Engineer: What surface does this minibinder cover?

Analyst: A largely helical patch on a DUF2087 domain-containing protein from Bacillota, where asparagines and charged side chains lie among leucine, tyrosine and phenylalanine. All structures and outcomes here come from computation, not measurement.

Engineer: The target sequence is: MTEDQKNKKLLYLRSQRENPTGNYRKYLVNTFNYIFNDSKLNGTGWSRAAIRDMINFVYDGNPDHMAFKMINEYKKTLKDLGYIRYIKENNEWRTYIQKELDF

The 92-residue starting binder is: DDDDPDSEDARRMRREVLDFIRAFRAVLRELLAAAERRGSRRARELADEIRFMLRFLRFAERAIRRFDLRRLRKALRFLQSQRARIVRRAAQ

A model of the two together, with the target as the first chain:
């Protein structure tokens, strides 16, 4: 990846973190919805939020080579905006919903 | 026994949840077709949510195989609330 391509990617990600649009917004919402539905269906109130478990749900069965990295990005954005938090409990990482999506 | 996933009560409840999932999937397919015909931004957003739920129901169908009666009851209640929410959104 060229230096120019790196800079364009960084600007894109910064802009999307502030105001999600297009596919970024779609996959961000899918990431939240997986965590929410998993935490409720399993009856524990939290989700492992393991990328391996969620990648096909987030990408509608069509993940690309960047999907793993991008789900980490979506989780970070959701955390930074206050929608999720993750805590180490009983020697495992657990992800909790903090508030409903409002975007 | 509530924590035995193979108890008679758990097996009956699991069938009820599976029947609900089947009916919910049929409603989702109908709503998806309607949303795709409209094509508006709101309709496209609804369609994306419906597609997600259809994928999630496949996961849920597999996951409940090992649920005991207590978890099956919680799962049914949650799925019922999700159908109500999506149907309400589609009516807006």
């Amino acid at each position: 990846m060229t230096e120019d391509q790196k800079n364009k990617k960084l600007l894109y990600l910064r802009s999307q973190r502030e105001n999600p649009t297009g596919n970024y917004r779609k996959y961000l919402v899918n990431t939240f919805n997986y965590i929410f539905n998993d935490s409720k269906l399993n009856g524990t109130g939290w989700s492992r939020a393991a990328i391996r478990d969620m990648i096909n749900f987030v990408y509608d069965g069509n993940p690309d080579h960047m999907a793993f990295k991008m789900i980490n990005e979506y989780k970070k954005t959701l955390k930074d905006l206050g929608y999720i938090r993750y805590i180490k409990e009983n020697n495992e990482w657990r992800t909790y919903i903090q508030k409903e999506l409002d975007f | 026994d509530d924590d035995d996933p193979d108890s008679e009560d758990a097996r009956r409840m699991r069938r009820e949840v599976l029947d609900f999932i089947r009916a919910f999937r049929a409603v989702l397919r109908e709503l998806l077709a309607a949303a795709e015909r409209r094509g508006s931004r709101r309709a496209r957003e609804l369609a994306d949510e419906i597609r997600f739920m259809l994928r999630f129901l496949r996961f849920a169908e597999r996951a409940i195989r090992r649920f005991d009666l207590r978890r099956l009851r919680k799962a049914l209640r949650f799925l019922q609330s999700q159908r109500a929410r999506i149907v309400r959104r589609a009516a807006q």

Trial 1 makes the replacement R71A in binder helix 3. What happens?

Analyst: It comes out level in the prediction. R71 touches target N42 and hydrogen-bonds to its backbone, while alanine has no lasting contact, so that bond appears dispensable. The starting design remains the incumbent, the best so far and the basis for the next trial.

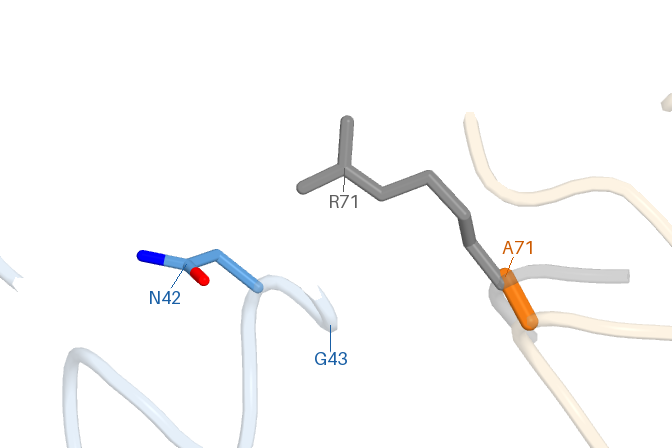
R71A beside target N42 and G43, with the old side chain gray, the new one orange and target residues blue. Throughout, dashed lines are the polar contacts of just the one model drawn; only those that persist from model to model count as bonds in the text.

Engineer: Trial 2 tries D48E, in helix 2.

Analyst: Predicted binding is about the same, so the incumbent stays. D48 rests against target K26, whereas glutamate finds no steady partner. Binder E45 loses its salt bridge to target R25, perhaps offset by binder F59 and F67 reaching target D38 and N42.

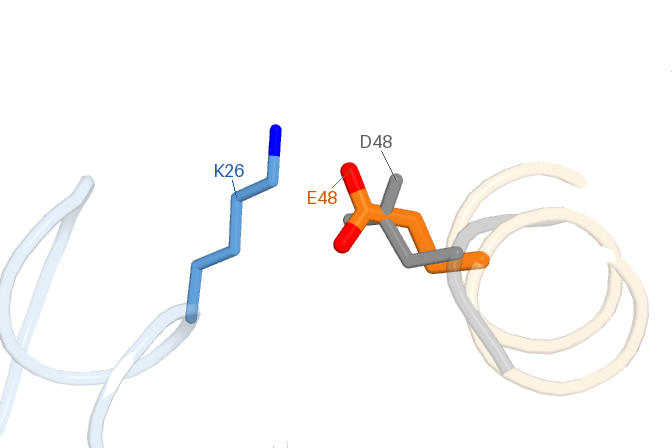
D48E beside target K26.

Engineer: And F52Q, on the same helix, in trial 3?

Analyst: It is predicted to improve binding and becomes the incumbent. F52 lies against target N30, N33, Y34 and F57; glutamine keeps F57 and hydrogen-bonds to N30. Neighbors adjust, with binder F56 and F59 gaining target Y34, though other contacts go. A polar side chain may better suit this asparagine-rich spot.

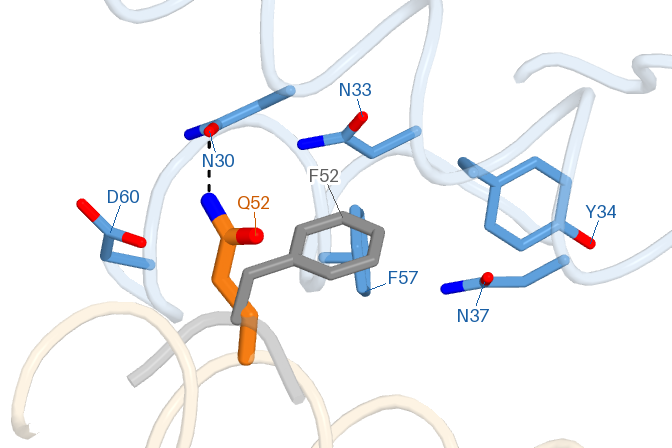
F52Q among target N30, N33, Y34 and F57.

Engineer: Trial 4 combines Q52F and F56Y in helix 2 with F78W and L79Q in helix 3.

Analyst: It comes out far behind in the prediction, with no reliable placement on the target. In the incumbent, F56, F78 and L79 all touch target L41. Disturbing that hydrophobic cluster while undoing Q52 could be responsible, but the replacements cannot be judged separately.

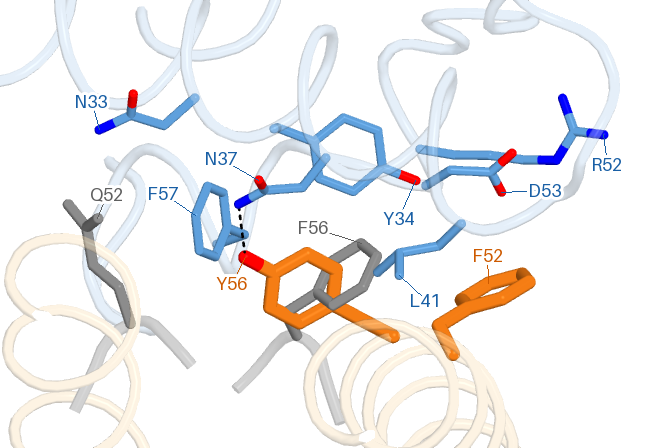
F56Y and Q52F near target N33, Y34, N37, L41 and F57.

Engineer: What does R55K, in helix 2, do in trial 5?

Analyst: It is predicted to bind worse. R55 touches target D60; lysine forms a salt bridge there and hydrogen-bonds to the target's F57 backbone. However, binder Q52 and F56 lose target F57, and F56 also loses target Y34. That lost packing may outweigh the new bonds.

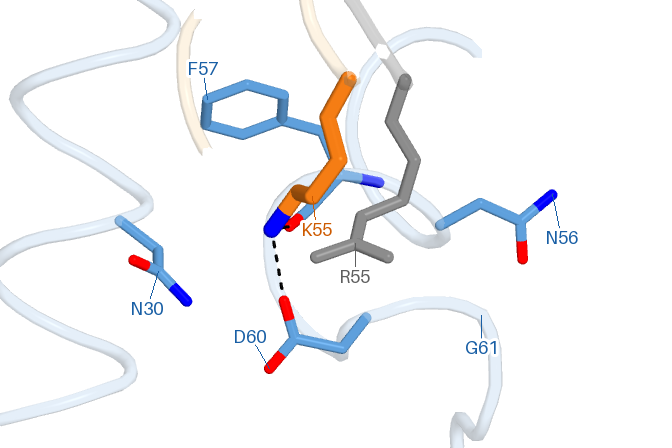
R55K beside target F57 and D60.

Engineer: Trial 6 puts F67S in a binder loop.

Analyst: The prediction is essentially unchanged, and F67 stays. Its ring meets target L41 and N42, while serine holds neither and binder R71 settles against N42. The ring seems optional.

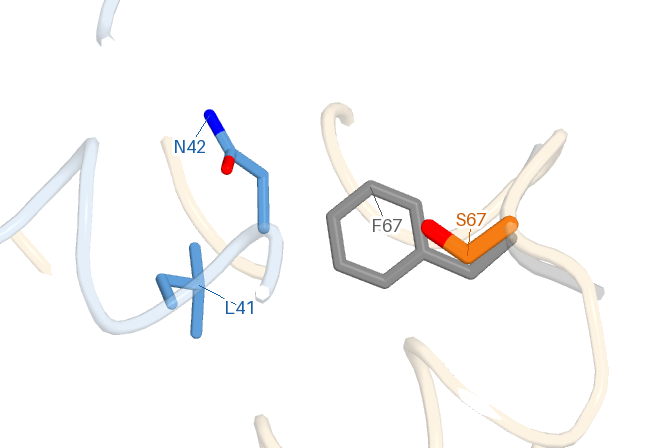
F67S beside target L41 and N42.

Engineer: How about A75M, in helix 3, for trial 7?

Analyst: It is predicted to impair binding severely. A75 sits against target L41, and with methionine the binder has no dependable bound position. The space probably fits only a small side chain.

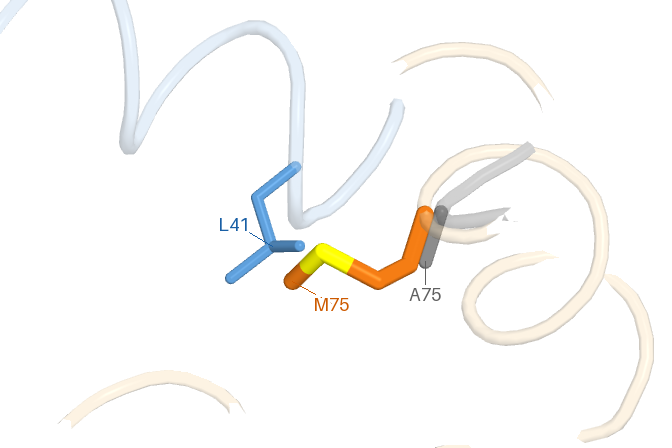
A75M overlaid on the incumbent's pose, beside target L41.

Engineer: Trial 8 brings Q52V, F59W and A63I in helix 2, plus A75W.

Analyst: This variant falls far behind in the prediction, and how it docks is uncertain. The incumbent's F59 and A75 press on target L41, A63 grazes it, and Q52 bonds to target N30. Crowding around L41 is plausible, as with A75M, though no single replacement can be blamed.

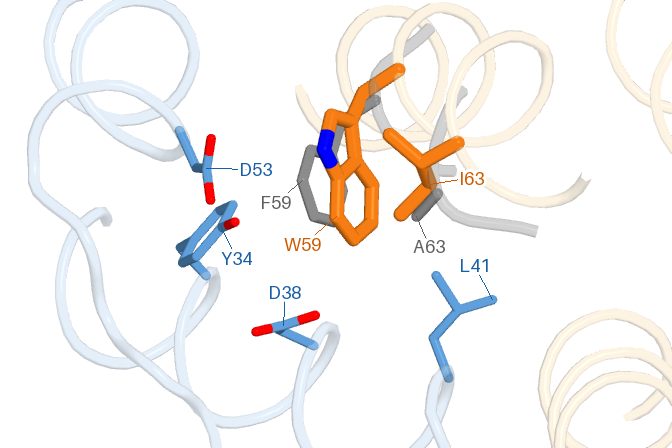
F59W and A63I overlaid on the incumbent's pose, near target Y34, D38, L41 and D53.

Engineer: Trial 9 shortens a side chain with Q52N.

Analyst: It comes out behind in the prediction. Both amides hydrogen-bond to target N30 and touch target F57, so the contacts don't explain the difference.

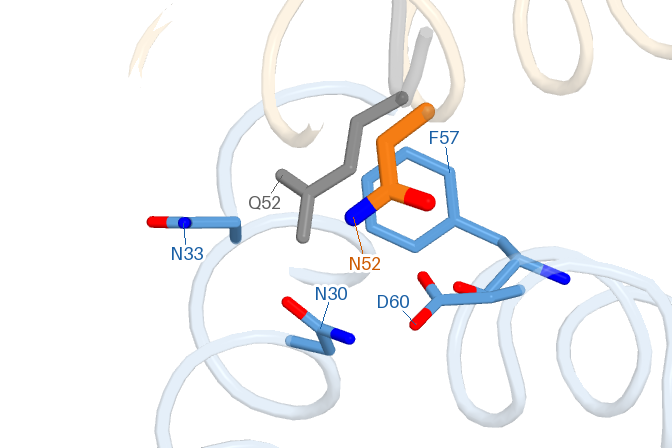
Q52N near target N30, N33, F57 and D60.

Engineer: What of R55H, F56T, F59K and F67S together, in trial 10?

Analyst: The design is predicted to bind far worse, and no trustworthy complex emerges. The incumbent's F56 and F59 cover target Y34, D38 and L41, while R55 meets target D60. Since F67S alone is neutral, suspicion falls on the helix 2 replacements as a group.

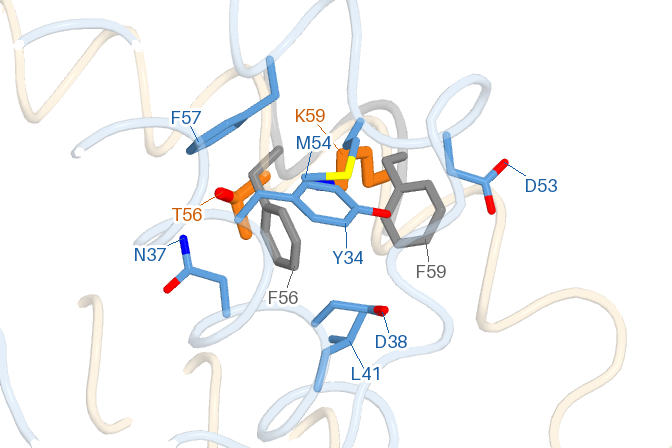
F56T and F59K overlaid on the incumbent's pose, near target Y34, D38, L41 and F57.

Engineer: Trial 11 spans helices 2 and 3 with M53S, F56A, R71Q and F78S.

Analyst: Predicted binding is much worse, with no convincing arrangement on the target. Binder M53 and R71 only brush the surface, but F56 and F78 both lie against target N37 and L41. Removing both rings probably empties the interface's center, although their effects aren't isolated.

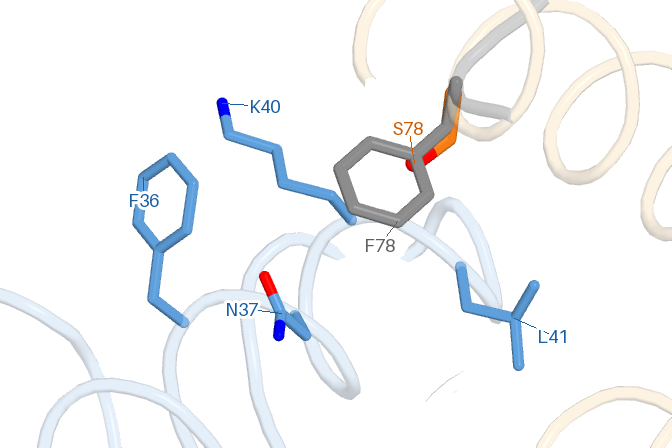
F78S overlaid on the incumbent's pose, near target F36, N37, K40 and L41.

Engineer: Trial 12 is F59H, in helix 2.

Analyst: It comes out far ahead in the prediction and joins Q52 in the incumbent. Phenylalanine contacts target Y34, D38, L41 and D53 but cannot hydrogen-bond through its ring. Histidine still leans on Y34 and hydrogen-bonds to both Y34 and D38, apparently satisfying polar groups that phenylalanine merely covers.

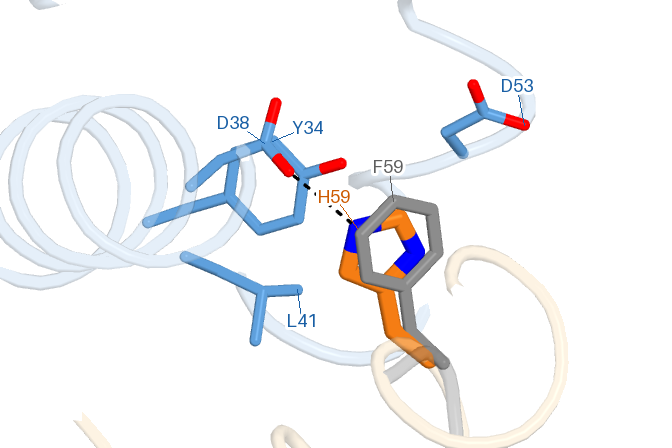
F59H among target Y34, D38, L41 and D53.

Engineer: And F56V, a helical turn away, in trial 13?

Analyst: That is predicted to impair binding. F56 spans target Y34, N37, D38, L41 and F57, whereas valine reaches only N37 and F57. Binder Q52 also loses target F57, and H59 its bond to target Y34, suggesting that the large ring supports its neighbors.

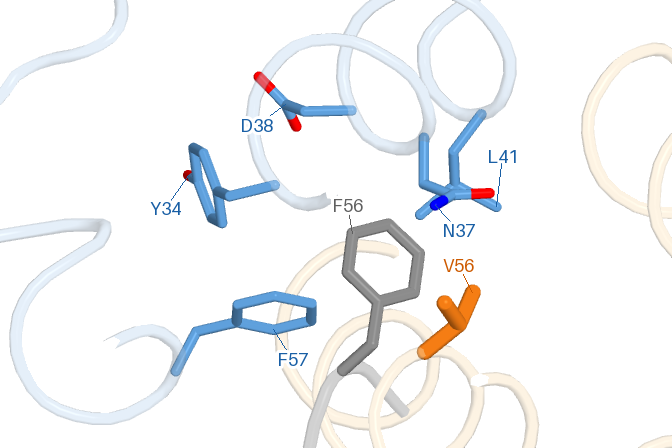
F56V among target Y34, N37, D38, L41 and F57.

Engineer: Trial 14 combines Q52S with the loop replacements D3H, D6N and F67K.

Analyst: It is predicted to bind better, and all four carry forward. Like F67, K67 touches target L41, but it also hydrogen-bonds to target N42. S52 gives up the bond to target N30 and only skims target F57. Binder positions 3 and 6 have no stable contact before or after. Elsewhere, binder R41 gains a salt bridge to target E18 and R55 a bond to the target's F57 backbone, while F56 loses target Y34. The credit belongs to the set.

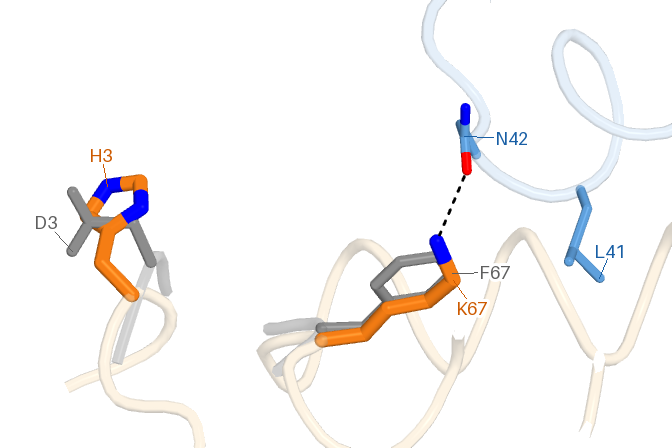
F67K and D3H, with target L41 and N42.

Engineer: What happens with H59Y in trial 15?

Analyst: It lands far behind in the prediction. Tyrosine keeps histidine's hydrogen bond to target D38 but loses the one to Y34, and it touches target L41 and D53 as phenylalanine does. The site seems to prefer histidine's smaller ring and bonding geometry.

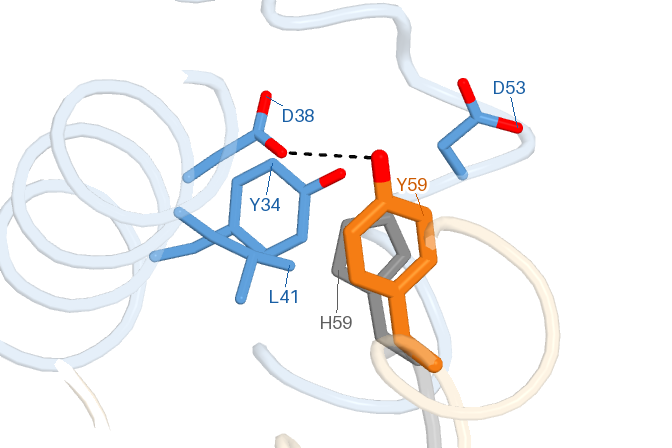
H59Y among target Y34, D38, L41 and D53.

Engineer: And S52F in trial 16?

Analyst: It is predicted to bind far worse. Where serine hardly reaches the target, phenylalanine spreads over its N30, N33, Y34 and F57. Yet binder H59 loses target Y34, and K67 its bond to target N42. Bulk here may shift the binder away from more useful interactions.

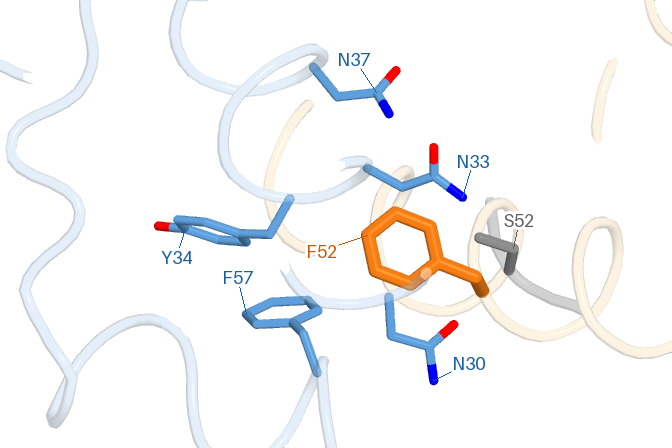
S52F among target N30, N33, Y34, N37 and F57.

Engineer: Which design is best overall?

Analyst: The one from trial 14, carrying D3H, D6N, F52S, F59H and F67K relative to the start. It comes out far ahead of the starting design in the prediction, with a confidently modelled interface.

Its sequence is: DDHDPNSEDARRMRREVLDFIRAFRAVLRELLAAAERRGSRRARELADEIRSMLRFLRHAERAIRRKDLRRLRKALRFLQSQRARIVRRAAQ

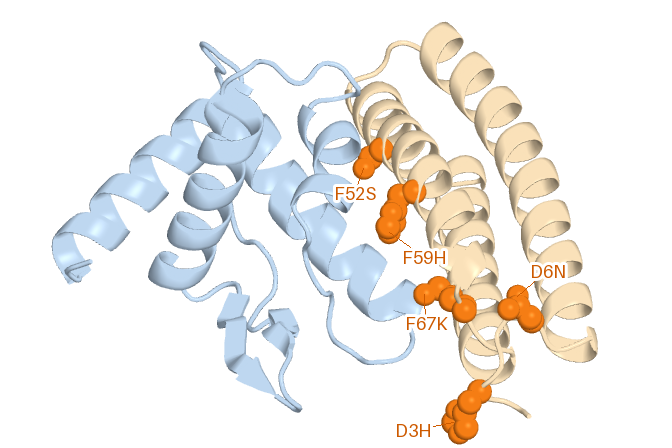
The final complex, with the target pale blue, the binder pale orange and side chains that differ from the start as orange spheres.

Engineer: So what does this target want from a binder?

Analyst: The predictions favor a hydrophobic cradle around target L41, built from binder F56, A60, A75, F78 and L79, with a large ring at 56 and a small side chain at 75. Beside it, they favor histidine at binder position 59, bonding to target Y34 and D38.

At binder position 52, serine or glutamine is preferred to phenylalanine, though asparagine's result shows that polarity alone isn't enough. Arginine is preferred to lysine at 55, facing target F57 and D60. Binder R41, K67 and K74 add polar links to target E18, N42 and the G43 backbone, but their separate value is untested.

The changes to avoid are bulk at binder position 75, shrinking 56, phenylalanine at 52, and phenylalanine or tyrosine at 59, even where a bigger ring touches more of the target.